Designing a nanobody against a Pseudomonas zinc protease

The target was membrane-associated Zn-dependent protease 1 from Pseudomonas, possibly just one domain of it. Its site combined exposed strands and nearby loops with one face of a helix. The binder was a 112-residue nanobody, numbered here sequentially, like the target, rather than by an antibody scheme.

Target sequence: MQSWAAGELHLNFHMGGSTNGSGFVGGTLINTGDEPVAHSYLVVTLLDAQCRPLRSVMESFDSIAAGQERSFRIAVGSDLKRYRLLSIKGFDAEGFELVAVDDSEAILKAREAEERAYCAQGKRSAAS

Starting nanobody: EVQLVESGGGLVQAGGSLRLSCVASGISIRYHRLAWYRQPPGNERDWVATIGLRVIDYADSVKGRFTVSRDNAKNTLYLQMNSLEPEDTATYYCWDEFYQIWGQGTLVTVSS

Computed backbone of the complex, before any changes:
């Protein structure tokens, strides 16, 4: 078994939702490495029903110890229609960037054609 | 037309089990993130469970008793509910994150 000498940040899961008119993006970060991720952040871009960008929101996290999970729920103010992960970053105590991975990349890639079609139809409807 | 239809609700004794189904039509759910919610009588809709490709997560109140699963070939989401309690009485809804749509709901009533 090979031991890692650094932190490694994984966005294990994320999903948008809305209850009672309050939108959120929630999920779980996991440090799968052997050392702390001293600082990290996520940036998501909020999109309207026609997939046009509205604004970005950021959530930051203090230290995540090796093997530790960190759940989050980013409040976005209104009913969430769509969003896109713009950035995930993690850093060690010296400020050097660590490996950071969105584990949802496979699902997003698998549905890419469906999403392009959905967004293209939404933009045509909005233009009329 | 994109549509979700729940079924399998009913009256059951405390300690019993039910299996709910949610059949999607007009789309494939294969690459969608899906969830179950429930709305107890006179209350707001509460999250129950989420299923994606690799990740399944549950509300604390149902962990160990409920199991979410999917059958992509049948385009169906399931919720197996075991060790039911009166507090589980609610209308249960499935939800598709991609389209942001709900099913019509199926009523589960758990008697003492």
């Amino acid at each position: 078994m090979q031991s890692w000498a650094a932190g490694e940040l994984h966005l294990n899961f994320h999903m948008g939702g809305s209850t009672n008119g309050s939108g959120f993006v929630g999920g779980t970060l996991i440090n799968t490495g052997d050392e702390p991720v001293a600082h990290s952040y996520l940036v998501v871009t909020l999109l309207d029903a026609q997939c046009r960008p509205l604004r970005s929101v950021m959530e930051s996290f203090d230290s995540i110890a090796a093997g530790q999970e960190r759940s989050f729920r980013i409040a976005v103010g209104s009913d969430l229609k769509r969003y896109r992960l713009l950035s995930i970053k993690g850093f060690d105590a010296e400020g050097f960037e660590l490996v950071a991975v969105d584990d949802s990349e496979a699902i997003l890639k698998a549905r890419e054609a469906e999403e392009r079609a959905y967004c293209a139809q939404g933009k045509r409807s909005a233009a009329s | 037309e994109v549509q979700l239809v729940e079924s399998g609700g009913g009256l059951v004794q405390a300690g019993g089990s039910l299996r709910l189904s949610c059949v999607a039509s007009g789309i494939s759910i294969r690459y969608h993130r899906l969830a179950w919610y429930r709305q107890p009588p006179g209350n707001e809709r509460d999250w129950v469970a989420t299923i994606g490709l690799r990740v399944i997560d549950y509300a604390d109140s149902v962990k160990g008793r409920f199991t979410v699963s999917r059958d992509n070939a049948k385009n169906t989401l399931y919720l197996q509910m075991n060790s039911l309690e009166p507090e589980d009485t609610a209308t249960y809804y499935c939800w598709d994150e991609f389209y942001q749509i709900w099913g019509q709901g199926t009523l589960v009533t758990v008697s003492s």

Every structure and effect below was computed, by comparing predicted interfaces, and none was measured.

In the starting design, which was the first lead, the binder's CDR2 lay against target Asn12, Phe13, Met15 and Ile107. CDR1 and CDR3 met the target helix between Ala110 and Tyr118 and hydrogen-bonded to the strand backbone. Each candidate added mutations to the current lead.

The first candidate carried Leu53→Val, Val55→Tyr and Tyr99→Arg. Leu53 had rested on target Ile107 and Val55 on target Asn12 and Phe13, while Tyr99 had hydrogen-bonded to target Glu114 and leaned on Tyr118. This form was predicted to perform worse than the current lead. No reliable pose emerged, so the three effects could not be separated.

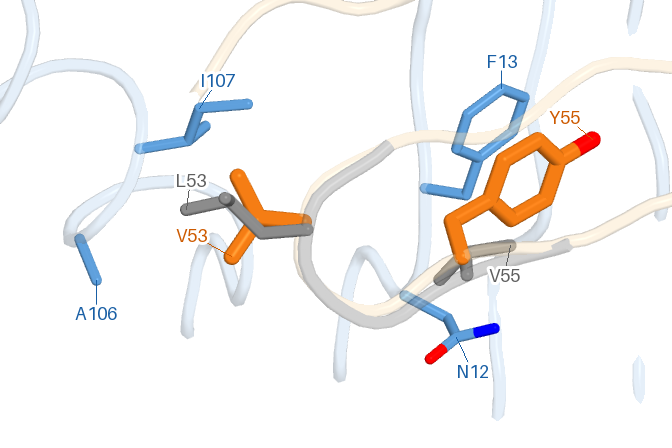
Leu53→Val and Val55→Tyr overlaid on the earlier pose near target Asn12, Phe13 and Ile107, with old side chains gray, new ones orange and target residues blue. Only one of the repeated predictions is pictured each time, with dashes for its possible hydrogen bonds; the text counts only contacts that most of the models share.

The second candidate combined Thr50→Met, Leu53→Met and Val55→Leu. Thr50 had touched target Phe13 and Met15, beside the contacts of Leu53 with Ile107 and Val55 with Asn12 and Phe13. Together the mutations boosted predicted binding, and this became the current lead. Met50 lay against target Met15 and Phe24, Met53 kept Ile107, and Leu55 kept Phe13. Longer nonpolar side chains may have suited this greasy patch, though no single mutation could be credited.

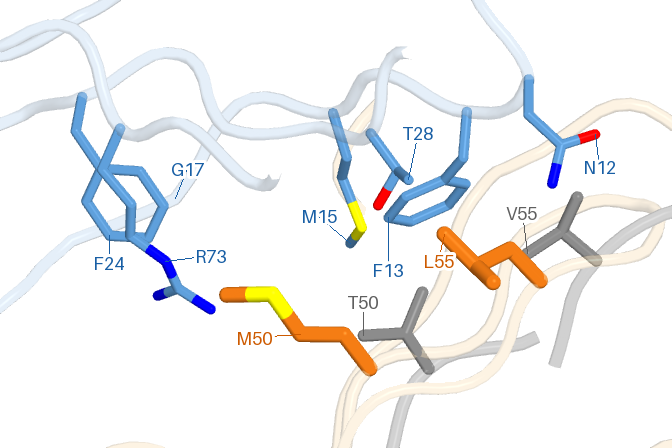
Thr50→Met and Val55→Leu with target Asn12, Phe13, Met15 and Phe24.

Next came Ile27→Phe, Tyr31→Trp and Leu55→Pro. Ile27 had made no consistent contact, Tyr31 had covered target Ile107, Ala110 and Arg111, and Leu55 had touched target Phe13. The variant was expected to bind about as well as the current lead, which stayed. Phe27 grazed target Glu114, and Trp31 kept Ile107 and Ala110 but not Arg111. Pro55 left the target, with binder Ile56 taking over Phe13, and binder Gln100 lost a hydrogen bond to target Leu80. Small gains and losses probably cancelled.

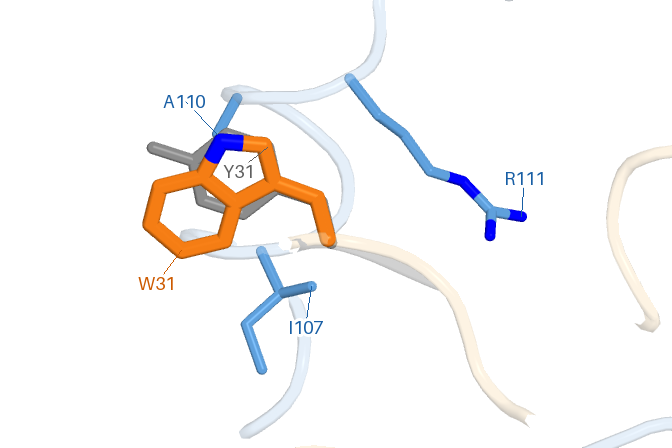
Tyr31→Trp with target Ile107, Ala110 and Arg111.

The fourth candidate made Arg54→Asn, Leu55→Glu and Gln100→Glu. Arg54 had brushed target Asp103, Leu55 had sat on target Phe13, and Gln100 had hydrogen-bonded to the backbone of target Leu80 and Lys81. Its predicted performance fell far below the current lead's, and the pose was uncertain. Every mutation made the binder more negative, and glutamate lacks glutamine's hydrogen-bond donor, so either feature might have contributed.

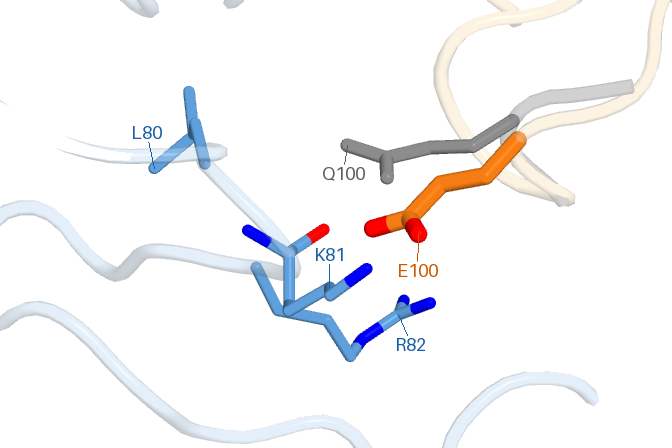
Gln100→Glu overlaid on the earlier pose near target Leu80, Lys81 and Arg82.

The fifth carried Leu55→Gln, Asp57→Trp and Phe98→Thr. Leu55 had met target Phe13, and Asp57 had lacked a regular partner. Phe98 had nestled against target Arg111, Glu114, Glu115 and Tyr118, its backbone hydrogen-bonded to Arg82. These mutations sharply reduced predicted binding and left no dependable pose. Losing the phenyl ring was a plausible cause, but two other changes came with it.

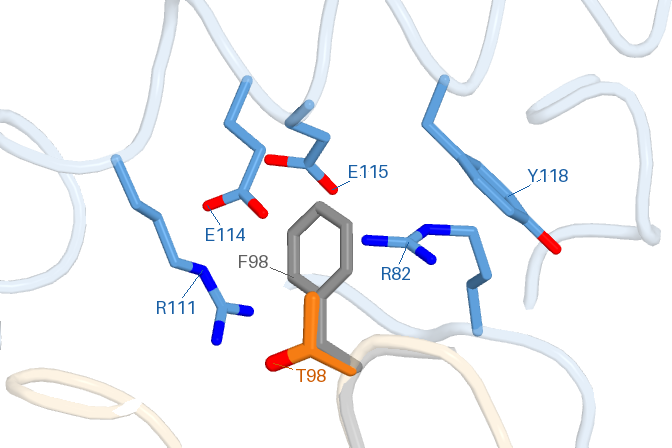
Phe98→Thr overlaid on the earlier pose near target Arg82, Arg111, Glu114, Glu115 and Tyr118.

The sixth candidate made only Phe98→Gln, at that same contact with the target helix. It was expected to bind far more weakly than the current lead, and could not be placed with confidence. Here the loss belonged to one position. Charged side chains such as arginine and glutamate have hydrocarbon stems, and with target Tyr118 these probably formed a cradle suited to a broad nonpolar ring.

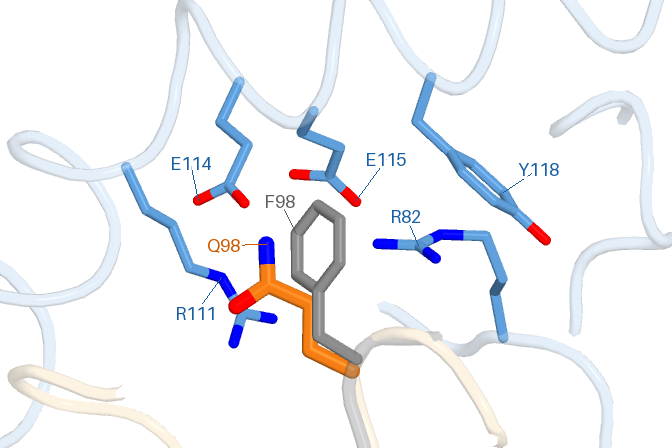
Phe98→Gln overlaid on the earlier pose near target Arg111, Glu114, Glu115 and Tyr118.

Leu34→Phe, Phe98→Ser and Tyr99→His followed. Leu34 had only skimmed target Met15, Phe98 had lain along the helix, and Tyr99 had engaged target Glu114 and Tyr118. This form was predicted to perform far worse than the current lead, with no trustworthy pose. Serine could cover little of the helix face, which may have been enough to explain the result.

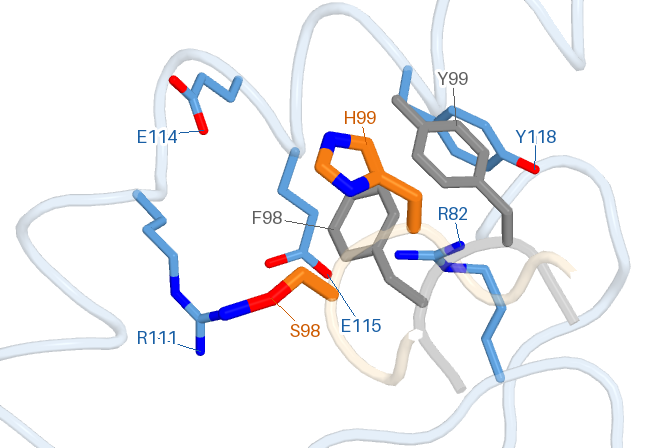
Phe98→Ser and Tyr99→His with target Arg111, Glu114, Glu115 and Tyr118.

The eighth candidate carried His32→Phe alone. His32 had hydrogen-bonded to target Glu114. The mutation reduced predicted binding, and the pose became uncertain. Phenylalanine keeps a flat ring but offers a carboxylate no hydrogen bond, suggesting that the polar nitrogen of histidine mattered.

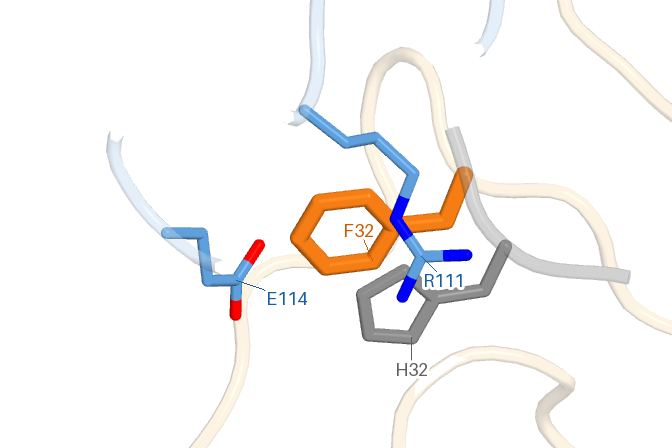
His32→Phe with target Arg111 and Glu114.

The ninth combined Leu34→Met, Met53→Leu and Asp57→Asn. Leu34 had grazed target Met15, Met53 had touched target Ile107, and Asp57 had made no lasting contact. The variant was expected to bind more strongly than the current lead and replaced it. Met34 remained marginal, Leu53 covered target Ala106 and Ile107, and Asn57 lay on target Phe13 and hydrogen-bonded to Thr28. Binder Ala35 also met target Met15, and binder Asp46 formed a salt bridge with target Arg73. A neutral amide may have settled beside Phe13 more easily than a carboxylate, though the credit could not be divided.

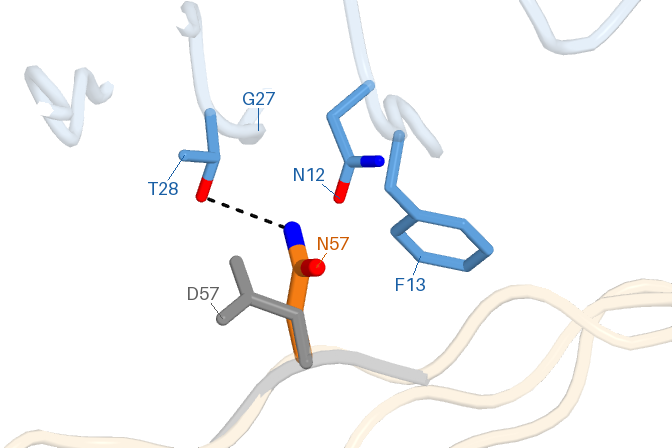
Asp57→Asn with target Asn12, Phe13 and Thr28, the old binder overlaid on the new pose.

The tenth candidate made Tyr31→Phe, Gly52→Ser and Phe98→His. Tyr31 had rested on target Ala110 and Arg111, Gly52 had brushed target Phe13 and Ile107, and Phe98 had occupied its helical cradle. The prediction put it far behind the current lead, without a credible pose. Histidine is aromatic but smaller and more polar than phenylalanine, so it may have fitted poorly, although the other mutations could also have hurt.

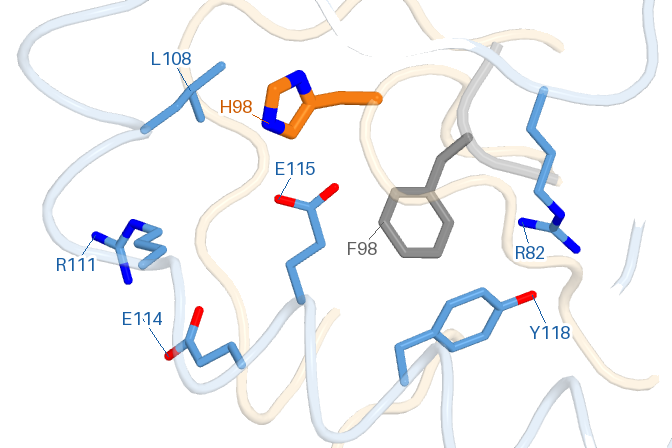
Phe98→His with target Arg82, Arg111, Glu114, Glu115 and Tyr118.

The eleventh made only Met50→Thr, restoring the starting residue. Met50 had spanned target Phe13, Met15 and Phe24. The mutation boosted predicted binding, and this became the current lead. Thr50 touched only Met15, but binder Trp47 now lay on target Phe13 and Met15, and Asn57 hydrogen-bonded to target Asn12. Binder Arg33 and Ala35 lost Met15, and the Asp46 salt bridge disappeared. The smaller side chain probably made room for the framework tryptophan. Met50 had thus arrived in a successful combination without being the better residue in this later setting.

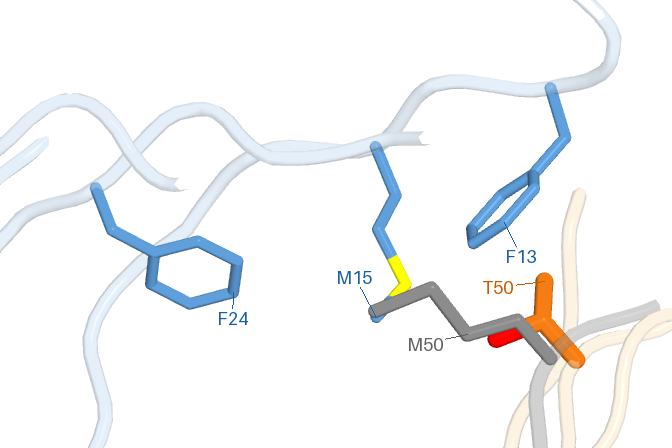
Met50→Thr with target Phe13, Met15 and Phe24.

The twelfth candidate carried His32→Trp. His32 had lain against target Glu114 and hydrogen-bonded to it. The variant was expected to bind far more weakly than the current lead. The pose shifted, taking Trp32 to target Ile107 and Leu108. Binder Tyr31 lost target Ala110 and Arg111, and Arg33 traded target Tyr83 for Ser104. New contacts, including a salt bridge from binder Arg54 to target Asp103, did not compensate. Tryptophan has a donor but was probably too bulky to present it to Glu114, so neither it nor phenylalanine reproduced the small polar ring.

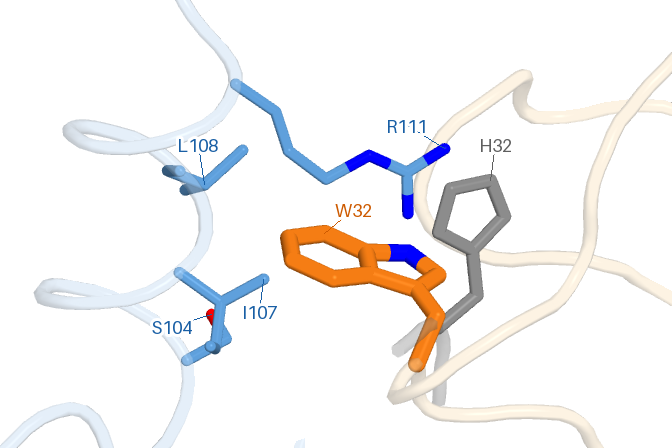
His32→Trp with target Ser104, Ile107, Leu108 and Arg111, the old binder overlaid on the new pose.

Then came Leu55→Phe, Trp95→Tyr and Phe98→Ile. Leu55 had by now moved against target Asp103, Trp95 had lain over target Gly16 and Gly17, and Phe98 had held the helix. This form was predicted to perform far worse than the current lead and had no convincing pose. Isoleucine is nonpolar but not flat, and tyrosine would cover less of the exposed glycine backbone, so either could have cost contact.

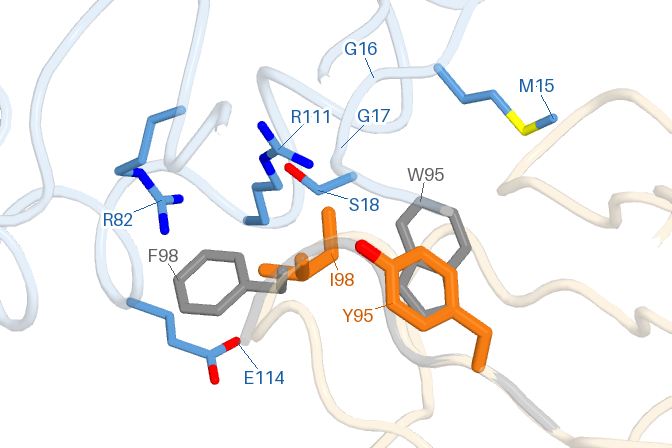
Phe98→Ile and Trp95→Tyr overlaid on the earlier pose near target Gly16, Gly17, Arg111 and Glu114.

The fourteenth candidate combined Tyr31→Arg, Gly52→Tyr and Gln100→Ser. Tyr31 had covered target Ala110 and Arg111, Gly52 had skimmed target Ile107, and Gln100 had hydrogen-bonded to the backbone of target Gly16 and Ser18. The mutations greatly reduced predicted binding, leaving the pose unresolved. Charge repulsion from target Arg111, crowding at binder position 52 and the short reach of serine were all possible causes.

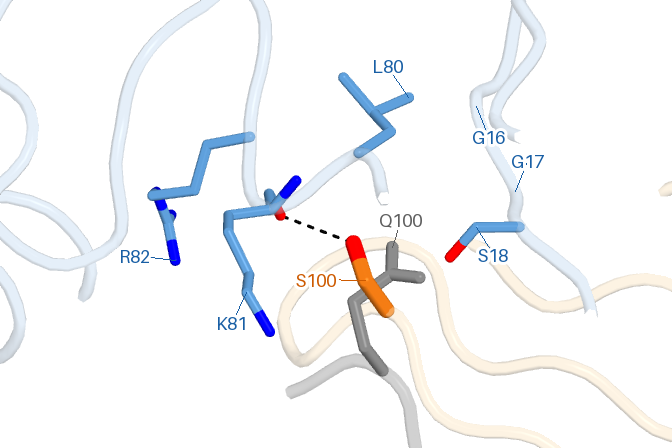
Gln100→Ser with target Gly16, Gly17, Ser18 and Lys81.

The fifteenth made Tyr31→Asn, Leu55→Ile and Asn57→Asp. Tyr31 had rested on target Ala110 and Arg111, Leu55 on target Asp103, and Asn57 on target Phe13, with a hydrogen bond to Asn12. Its expected binding was far weaker than the current lead's. In a shifted pose, Asn31 merely grazed target Ile107, Ile55 kept Asp103, and Asp57 kept its hydrogen bond but sat near target Glu69. Binder His32 exchanged target Glu114 for Arg111, and Arg33 lost its bond to target His14. The missing ring and the neighboring negative charges may both have contributed.

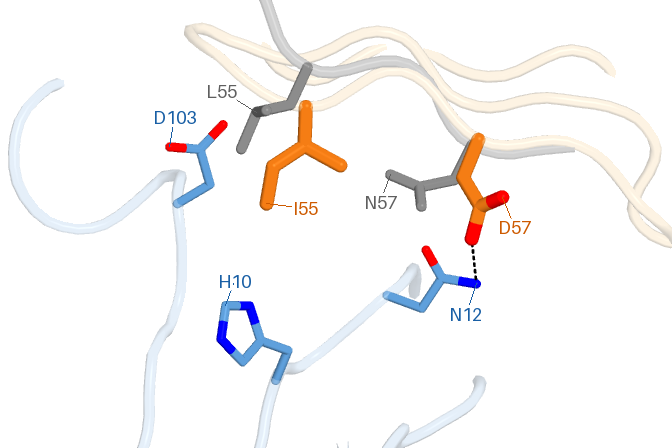
Asn57→Asp and Leu55→Ile with target His10, Asn12 and Asp103, the old binder overlaid on the new pose.

The sixteenth candidate carried Arg33→Ile, Leu53→Phe and Phe98→Ile. Arg33 had hydrogen-bonded to target Tyr83 and the His14 backbone, despite lying near the positive Arg111. Leu53 had covered target Ala106 and Ile107, and Phe98 the helix face. This form was predicted to perform far worse than the current lead, with no reliable pose. Isoleucine could not make arginine's side-chain hydrogen bonds, but the simultaneous loss of Phe98 obscured how much they mattered.

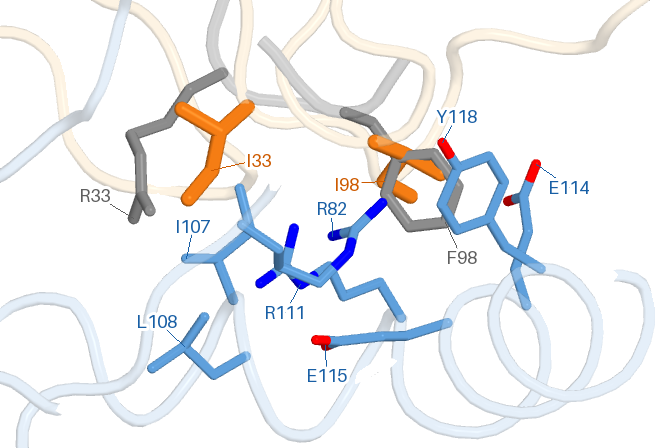
Phe98→Ile and Arg33→Ile with target Arg82, Ile107, Arg111, Glu114 and Tyr118.

The best design overall was the eleventh candidate, which differed from the start by Leu34→Met, Val55→Leu and Asp57→Asn. It was predicted to bind far better than the starting nanobody, with moderate confidence in the modelled interface.

Final nanobody: EVQLVESGGGLVQAGGSLRLSCVASGISIRYHRMAWYRQPPGNERDWVATIGLRLINYADSVKGRFTVSRDNAKNTLYLQMNSLEPEDTATYYCWDEFYQIWGQGTLVTVSS

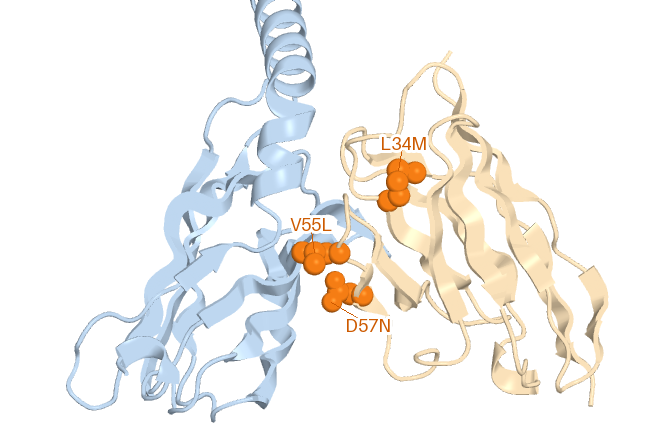
The final complex, with the target pale blue, the binder pale orange and side chains that differ from the start as orange spheres.

On the target helix, the predictions favored phenylalanine at binder position 98 and histidine at 32, facing Glu114, and both preferences were supported by single mutations. A large aromatic at 31 and leucine at 53 also appeared to suit the helix. On the strands, they favored threonine over methionine at 50, apparently letting Trp47 reach target Phe13 and Met15. Neutral Asn57 and nonpolar Leu55 were supported only in combinations. Binder Arg33, Trp95, Tyr99 and Gln100 stayed in the interface but were never changed alone, and Glu97, with its salt bridge to target Arg111, was never varied. The predictions argued against giving up the phenyl ring at 98, putting larger rings at 32 and, more tentatively, adding negative charge to CDR2.